User: A phenylalanine in a loop marks this site on an RGS domain-containing protein from Percomorphaceae.

The target is: MYGFLKKSKTAVKDTMKIQETYETNPWGDSLETVLSQKSGRSAFRDFLKLEFCEENLEFWLACKEYRSFDCLEERTQIAASIYEEFIREGSPKQVNLDSYTRETIRQSLEEPGSSCFAMAERKIFILMENCSFPRFTETEPYKLFLNSISKQRDLKKKRMAMRIKSPVEDFKVNPLHLVSKD

The starting minibinder is: DIEELIRFLERLQEKLIEWARQLAQKKANGDGDDGDDDGEFIIEQIQQQLRKIDRAIKKLKKEA

Predicted structure:
């Protein structure tokens, strides 16, 4: 059934090889790259709305934000909010998690650790990466995103080439200002 | 355009159903570890998404 996903330790290695090959296309155009930039997140969110599964991204972003809190009081309040919005059966933006994952989170809500949602976060990312992302890569918004990244890399290469040609003059003219702006 | 949106959603359903069938067939053939939650998790998500899309299509056809 899920041969590439359900195999033992060897199958996990094979699955990672497939994902690594998929993620190492020439532009480094992975779901991670898209989600690391605001424009990518915005384009992918719009695509997921069209496919009726935008709650997956919203949940993933909430879990990412949750990990940034160090205070137990804040973590407890935020974890309860995430649970009530995304995880509880019948919640308004319910993401579909297996019973074990859902129950494990529910039991941790009174003293949630920083990794309270780590398993669910990973599962939702894998879902988006294997289901939604391949179709997103065929869309015009994704191609525009790739083009903008390529332009940013080309400008960075030109800037570095100019710095190599005349590094001393840049510092002589206004070294502190130019260095801070470069 | 409502009719274009309905066609888009119907094509999406077909793609999701086919992908779920391929995942289910791989499990039936013994290609995977029966204890691996990721594949079952993915099929359950596809089924939930299909239900949401079906409801949306029915509402759109009712308005058309």
């Amino acid at each position: 059934m899920y041969g590439f996903l359900k195999k033992s330790k060897t199958a996990v290695k094979d699955t990672m090889k497939i994902q690594e090959t998929y993620e190492t296309n020439p532009w480094g155009d992975s779901l991670e790259t898209v989600l690391s930039q605001k424009s990518g997140r915005s384009a992918f969110r719009d695509f997921l709305k069209l496919e009726f599964c935008e709650e997956n991204l919203e949940f993933w972003l909430a879990c990412k934000e949750y990990r940034s809190f160090d205070c137990l009081e804040e973590r407890t309040q935020i974890a309860a909010s995430i649970y009530e919005e995304f995880i509880r059966e019948g919640s308004p933006k319910q993401v579909n998690l297996d019973s074990y994952t859902r129950e494990t989170i529910r039991q941790s809500l009174e003293e949630p650790g920083s990794s309270c949602f780590a398993m669910a976060e990973r599962k939702i990312f894998i879902l988006m990466e294997n289901c939604s992302f391949p179709r997103f890569t065929e869309t015009e918004p994704y191609k525009l995103f790739l083009n903008s990244i390529s332009k940013q890399r080309d400008l960075k290469k030109k800037r570095m080439a100019m710095r190599i040609k005349s590094p001393v003059e840049d510092f002589k003219v206004n070294p502190l200002h130019l260095v801070s702006k470069d | 355009d409502i009719e274009e949106l309905i066609r888009f959603l119907e094509r999406l359903q077909e793609k999701l159903i086919e992908w779920a069938r391929q995942l289910a067939q791989k499990k039936a053939n013994g290609d995977g570890d029966d204890g691996d939650d990721d594949g079952e998790f993915i099929i359950e998500q596809i089924q939930q998404q299909l239900r949401k899309i079906d409801r949306a299509i029915k509402k759109l056809k009712k308005e058309a």

How do they meet?

Model: That residue, target F52, touches binder L9 on helix 1 and K52, I53 and A56 on helix 2. Every structure here is modelled, so each effect on binding is a prediction, not a measurement.

User: What does D31->E do?

Model: Binder D31 lies in a loop with no lasting target contact. Predicted binding is essentially unchanged, so the starting design remains the baseline. The pose shifts, but glutamate finds no steady partner either.

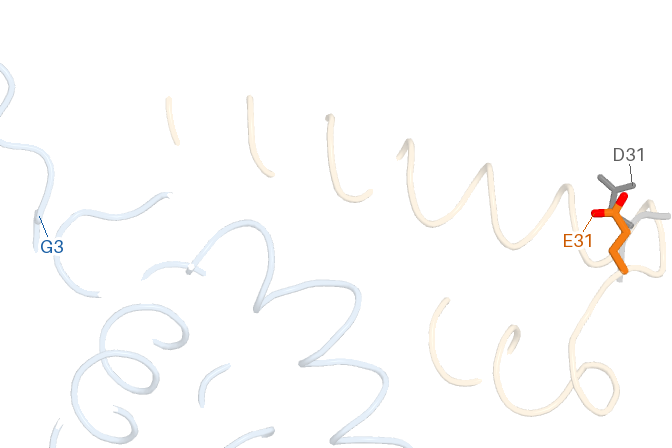
D31->E near target G3, with the old side chain gray, the new one orange and the target blue. Throughout, dashed lines are the polar contacts of just the one model drawn; the description keeps to bonds found in a majority of the models.

User: And L12->F?

Model: Binder L12, on helix 1, rests against target E51 and R135. The mutant comes out far behind in the prediction, with no reliable placement on the target. The ring may fit poorly in leucine's space.

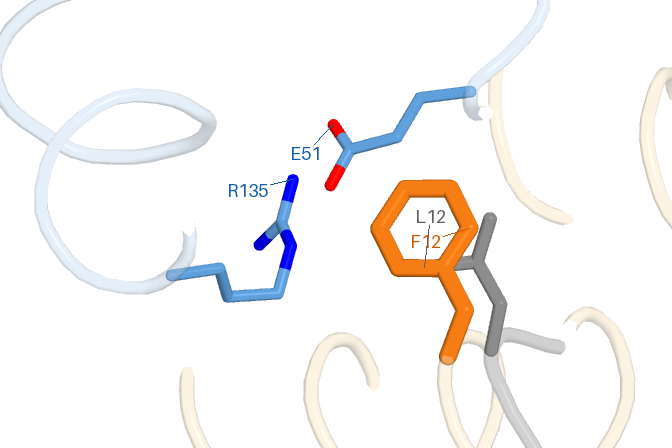
L12->F with target E51 and R135.

User: What about E40->V?

Model: Binder E40, on helix 2, has no steady partner on the target. The prediction is about level, and the baseline stays. Although the binder shifts, valine also remains outside the interface.

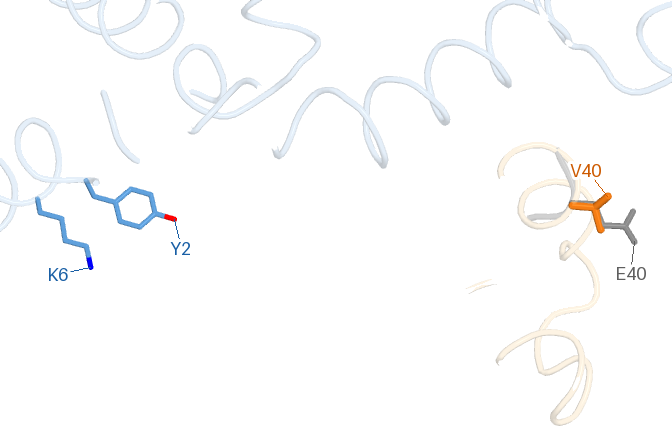
E40->V with target Y2 and K6.

User: How does K52->R fare?

Model: Binder K52 lies against target F52, hydrogen-bonds to its backbone and forms a salt bridge with target E55. The replacement is predicted to impair binding. The pose becomes uncertain, suggesting that positive charge alone cannot substitute for lysine's slimmer tip.

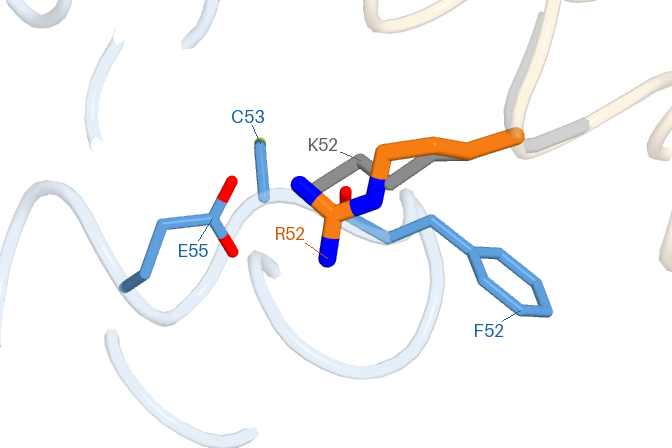
K52->R laid onto the earlier pose, with target F52, C53 and E55.

User: What happens with L9->Y?

Model: Binder L9 touches target F52. This mutant comes out ahead in the prediction and becomes the baseline. Tyrosine keeps that contact and adds a hydrogen bond to the backbone of target L50, which plausibly helps.

The binder also resettles. Its Q45 trades a hydrogen bond to the target N96 backbone for one to N56, and its Q48 gains one to N96. Binder D38 loses its salt bridge to target R122, and binder K52 its backbone bond to F52.

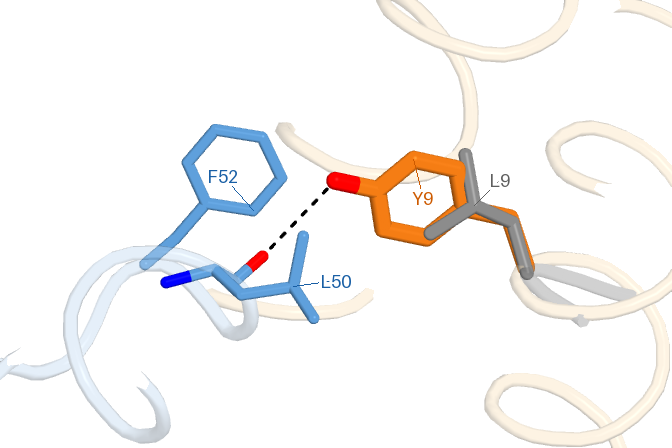
L9->Y in the new pose, with target L50 and F52.

User: And Q49->V?

Model: Binder Q49, on helix 2, hydrogen-bonds to the backbone of target E51 and touches C53. Valine is predicted to impair binding. It only grazes E51, probably because it is short and has no side-chain hydrogen-bond donor. Binder K52 gains bonds to target F52 and E55, while Q45 loses its bond to target N56.

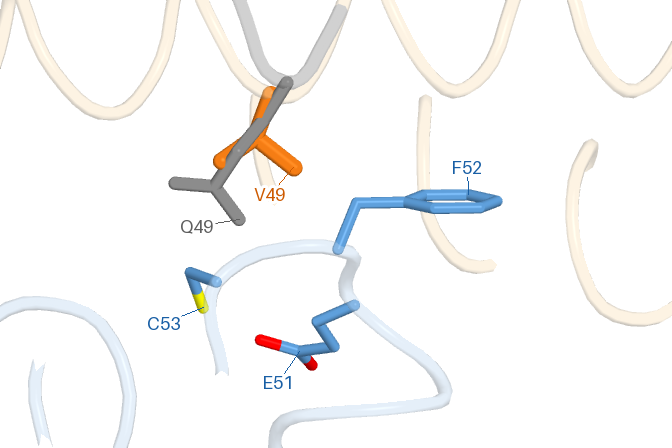
Q49->V with target E51, F52 and C53.

User: What does I53->A do?

Model: Binder I53 sits against target F52. The replacement is predicted to improve binding and joins Y9 in the baseline. Alanine hardly reaches F52, and the pose shifts. Less bulk may let the helices settle better, though the contacts alone do not explain the gain.

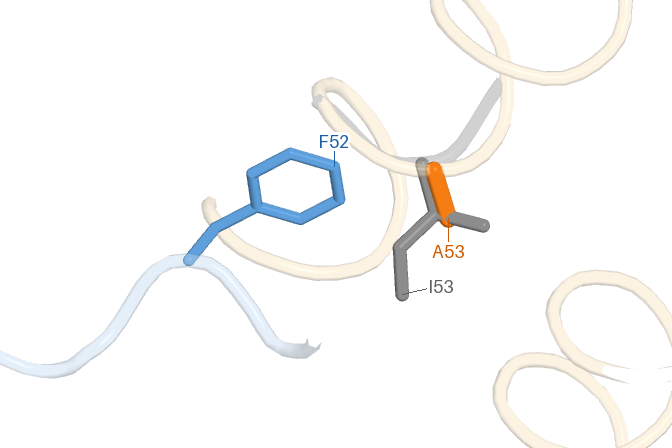
I53->A in the new pose, with target F52.

User: How about F41->N?

Model: Binder F41, on helix 2, covers target N96, L97, D98 and K123. The prediction puts this mutant far behind, without a dependable pose. Small, polar asparagine probably cannot replace the ring's broad packing surface.

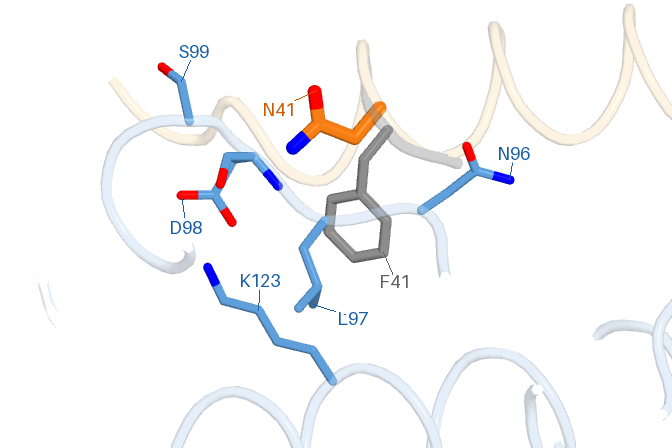
F41->N laid onto the earlier pose, with target N96, L97, D98 and K123.

User: And Q49->H?

Model: Binder Q49 still bonds to the target E51 backbone and touches C53. Histidine is predicted to impair binding severely, and no clear pose emerges. Taken with valine, this suggests a need for glutamine's flexible reach and amide geometry.

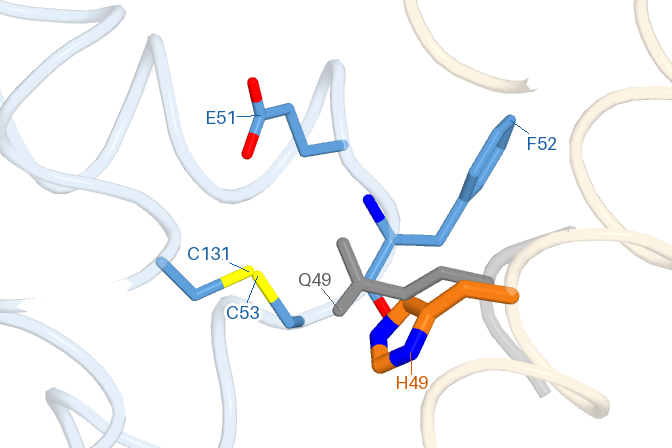
Q49->H laid onto the earlier pose, with target E51, F52, C53 and C131.

User: What follows from Y9->R?

Model: Binder Y9 bonds to the target L50 backbone and leans on F52. The mutant comes out behind in the prediction. Arginine holds no steady contact, so it probably lacks the nonpolar surface that leucine and tyrosine offer F52. In the shifted pose, binder L5 and F8 meet F52, F8 trades target L50 for E51, and binder L12 and W19 lose target E51 and C131, respectively.

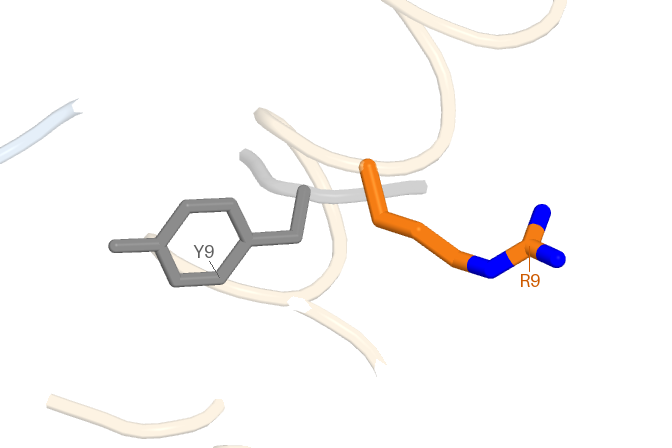
Y9->R in the new pose, with no target residue close enough to draw.

User: What about F41->H?

Model: Binder F41 spans the target's N96 to D98 loop stretch and K123. A large impairment of binding is predicted, with the binder's placement unresolved. Since histidine fares like asparagine, a ring alone seems insufficient, and phenylalanine's size and hydrophobicity probably matter.

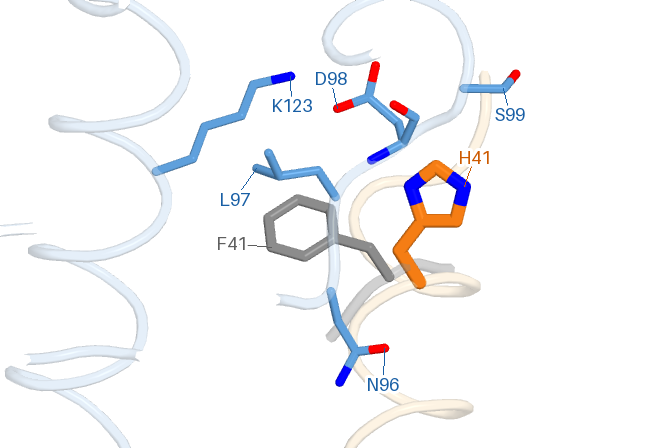
F41->H laid onto the earlier pose, with target N96, L97, D98 and K123.

User: And I42->W?

Model: Binder I42, on helix 2, touches target L127. Tryptophan comes out ahead in the prediction and enters the baseline alongside Y9 and A53. With a shift in pose, it spreads across target I126, L127 and N130. Its broad indole likely covers this partly hydrophobic helical surface more fully.

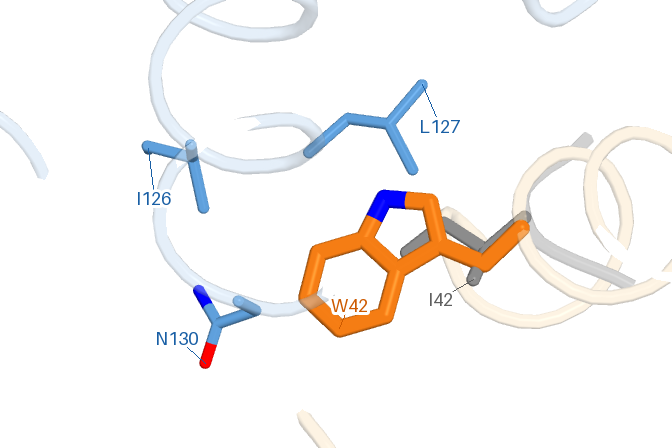
I42->W with target I126, L127 and N130.

User: How does F8->L fare?

Model: Binder F8, on helix 1, lies against target L50. Leucine is predicted to impair binding greatly. The binder moves, L8 meets target R135 instead, and binder K15 loses its contact with R135. The larger ring may be needed to hold this helix against L50.

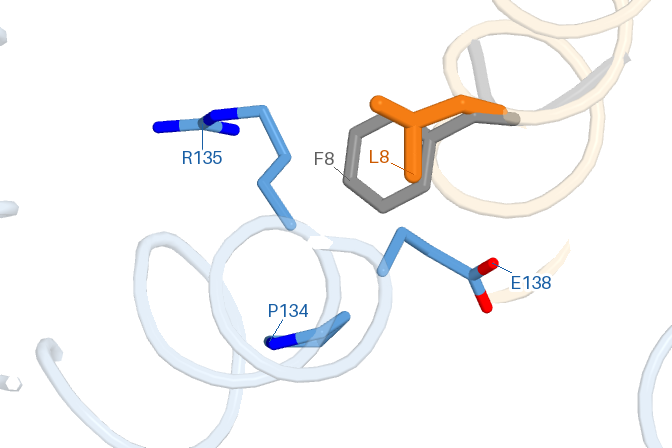
F8->L in the new pose, with target P134, R135 and E138.

User: What does Q48->I do?

Model: Binder Q48, on helix 2, hydrogen-bonds to target N96. This mutant falls far behind in the prediction and has no trustworthy pose. Isoleucine's side chain cannot make that bond, a likely cost beside a polar loop residue.

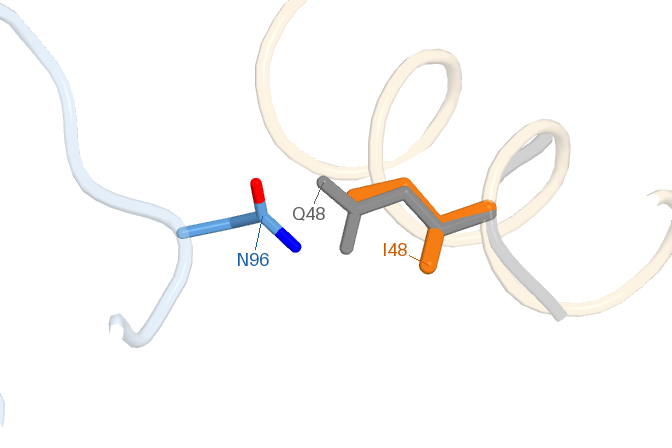
Q48->I laid onto the earlier pose, with target N96.

User: What about K52->R on the present baseline?

Model: Binder K52 now only rests against target F52. Here arginine is predicted to impair binding heavily, again leaving the pose uncertain. With no salt bridge to lose this time, a poor fit of its broad guanidinium group is a plausible cause in both mutants.

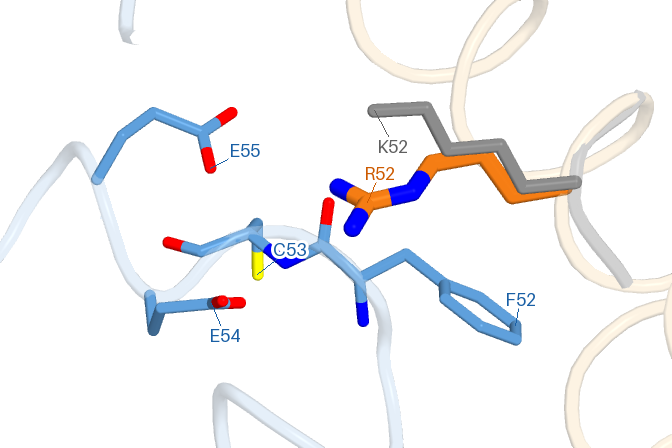
K52->R laid onto the earlier pose, with target F52, C53, E54 and E55.

User: And W19->Q?

Model: Binder W19, on helix 1, touches target N130 and C131. Predicted binding stays about the same, so the baseline keeps tryptophan. Glutamine retains the C131 contact and hydrogen-bonds to target R135 and the N130 backbone, while binder W42 and Q45 gain packing against target C131 and N96, respectively. These additions may offset the lost ring.

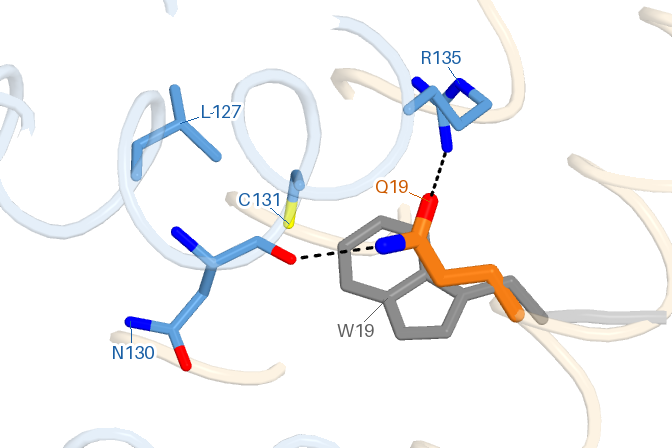
W19->Q with target L127, N130, C131 and R135.

User: What happens with L12->V?

Model: Binder L12 still contacts target E51 and R135. Valine comes out far behind in the prediction, with no convincing pose. It is shorter and less suited to a helix. As the larger phenylalanine also fares poorly, leucine's particular shape appears to matter.

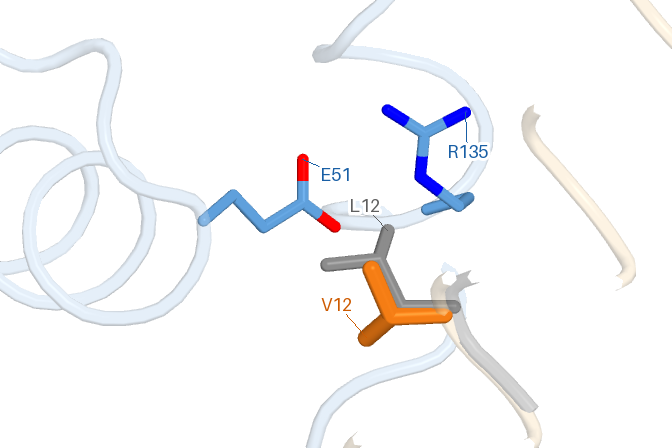
L12->V laid onto the earlier pose, with target E51 and R135.

User: Which design is best overall?

Model: The one carrying L9->Y + I42->W + I53->A, which comes out far ahead of the start in the prediction and has a confidently modelled interface.

Its sequence is: DIEELIRFYERLQEKLIEWARQLAQKKANGDGDDGDDDGEFWIEQIQQQLRKADRAIKKLKKEA

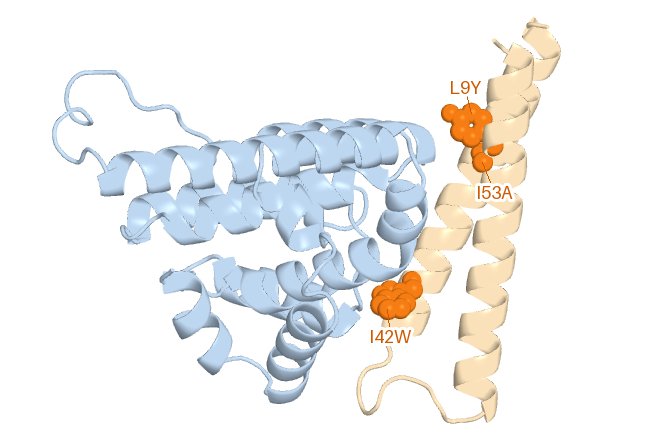
The whole final complex, with the target pale blue, the binder pale orange and the side chains from L9->Y + I42->W + I53->A as orange spheres.

User: What does this target want from a binder?

Model: The predictions favor aromatic packing: binder F8 on target L50, Y9 on target F52, F41 across the target's N96 loop and K123, and W42 over target I126, L127 and N130. Y9's hydrogen bond is absent from the final model, so its importance is uncertain. Fit also seems to count, with leucine preferred at binder position 12, and lysine at 52 and a small alanine at 53 near target F52.

They also favor glutamines at binder positions 48 and 49, bonding to target N96 and the E51 backbone. Binder Q45 bonds to target N56 and N96, though no mutant tests it. Binder position 19 accepts tryptophan or glutamine, and the replacements at 31 and 40 make little difference.

The predictions argue against smaller or polar substitutes for binder F41, leucine at 8, resizing L12, giving up the amides at 48 and 49, and arginine at 9 or 52.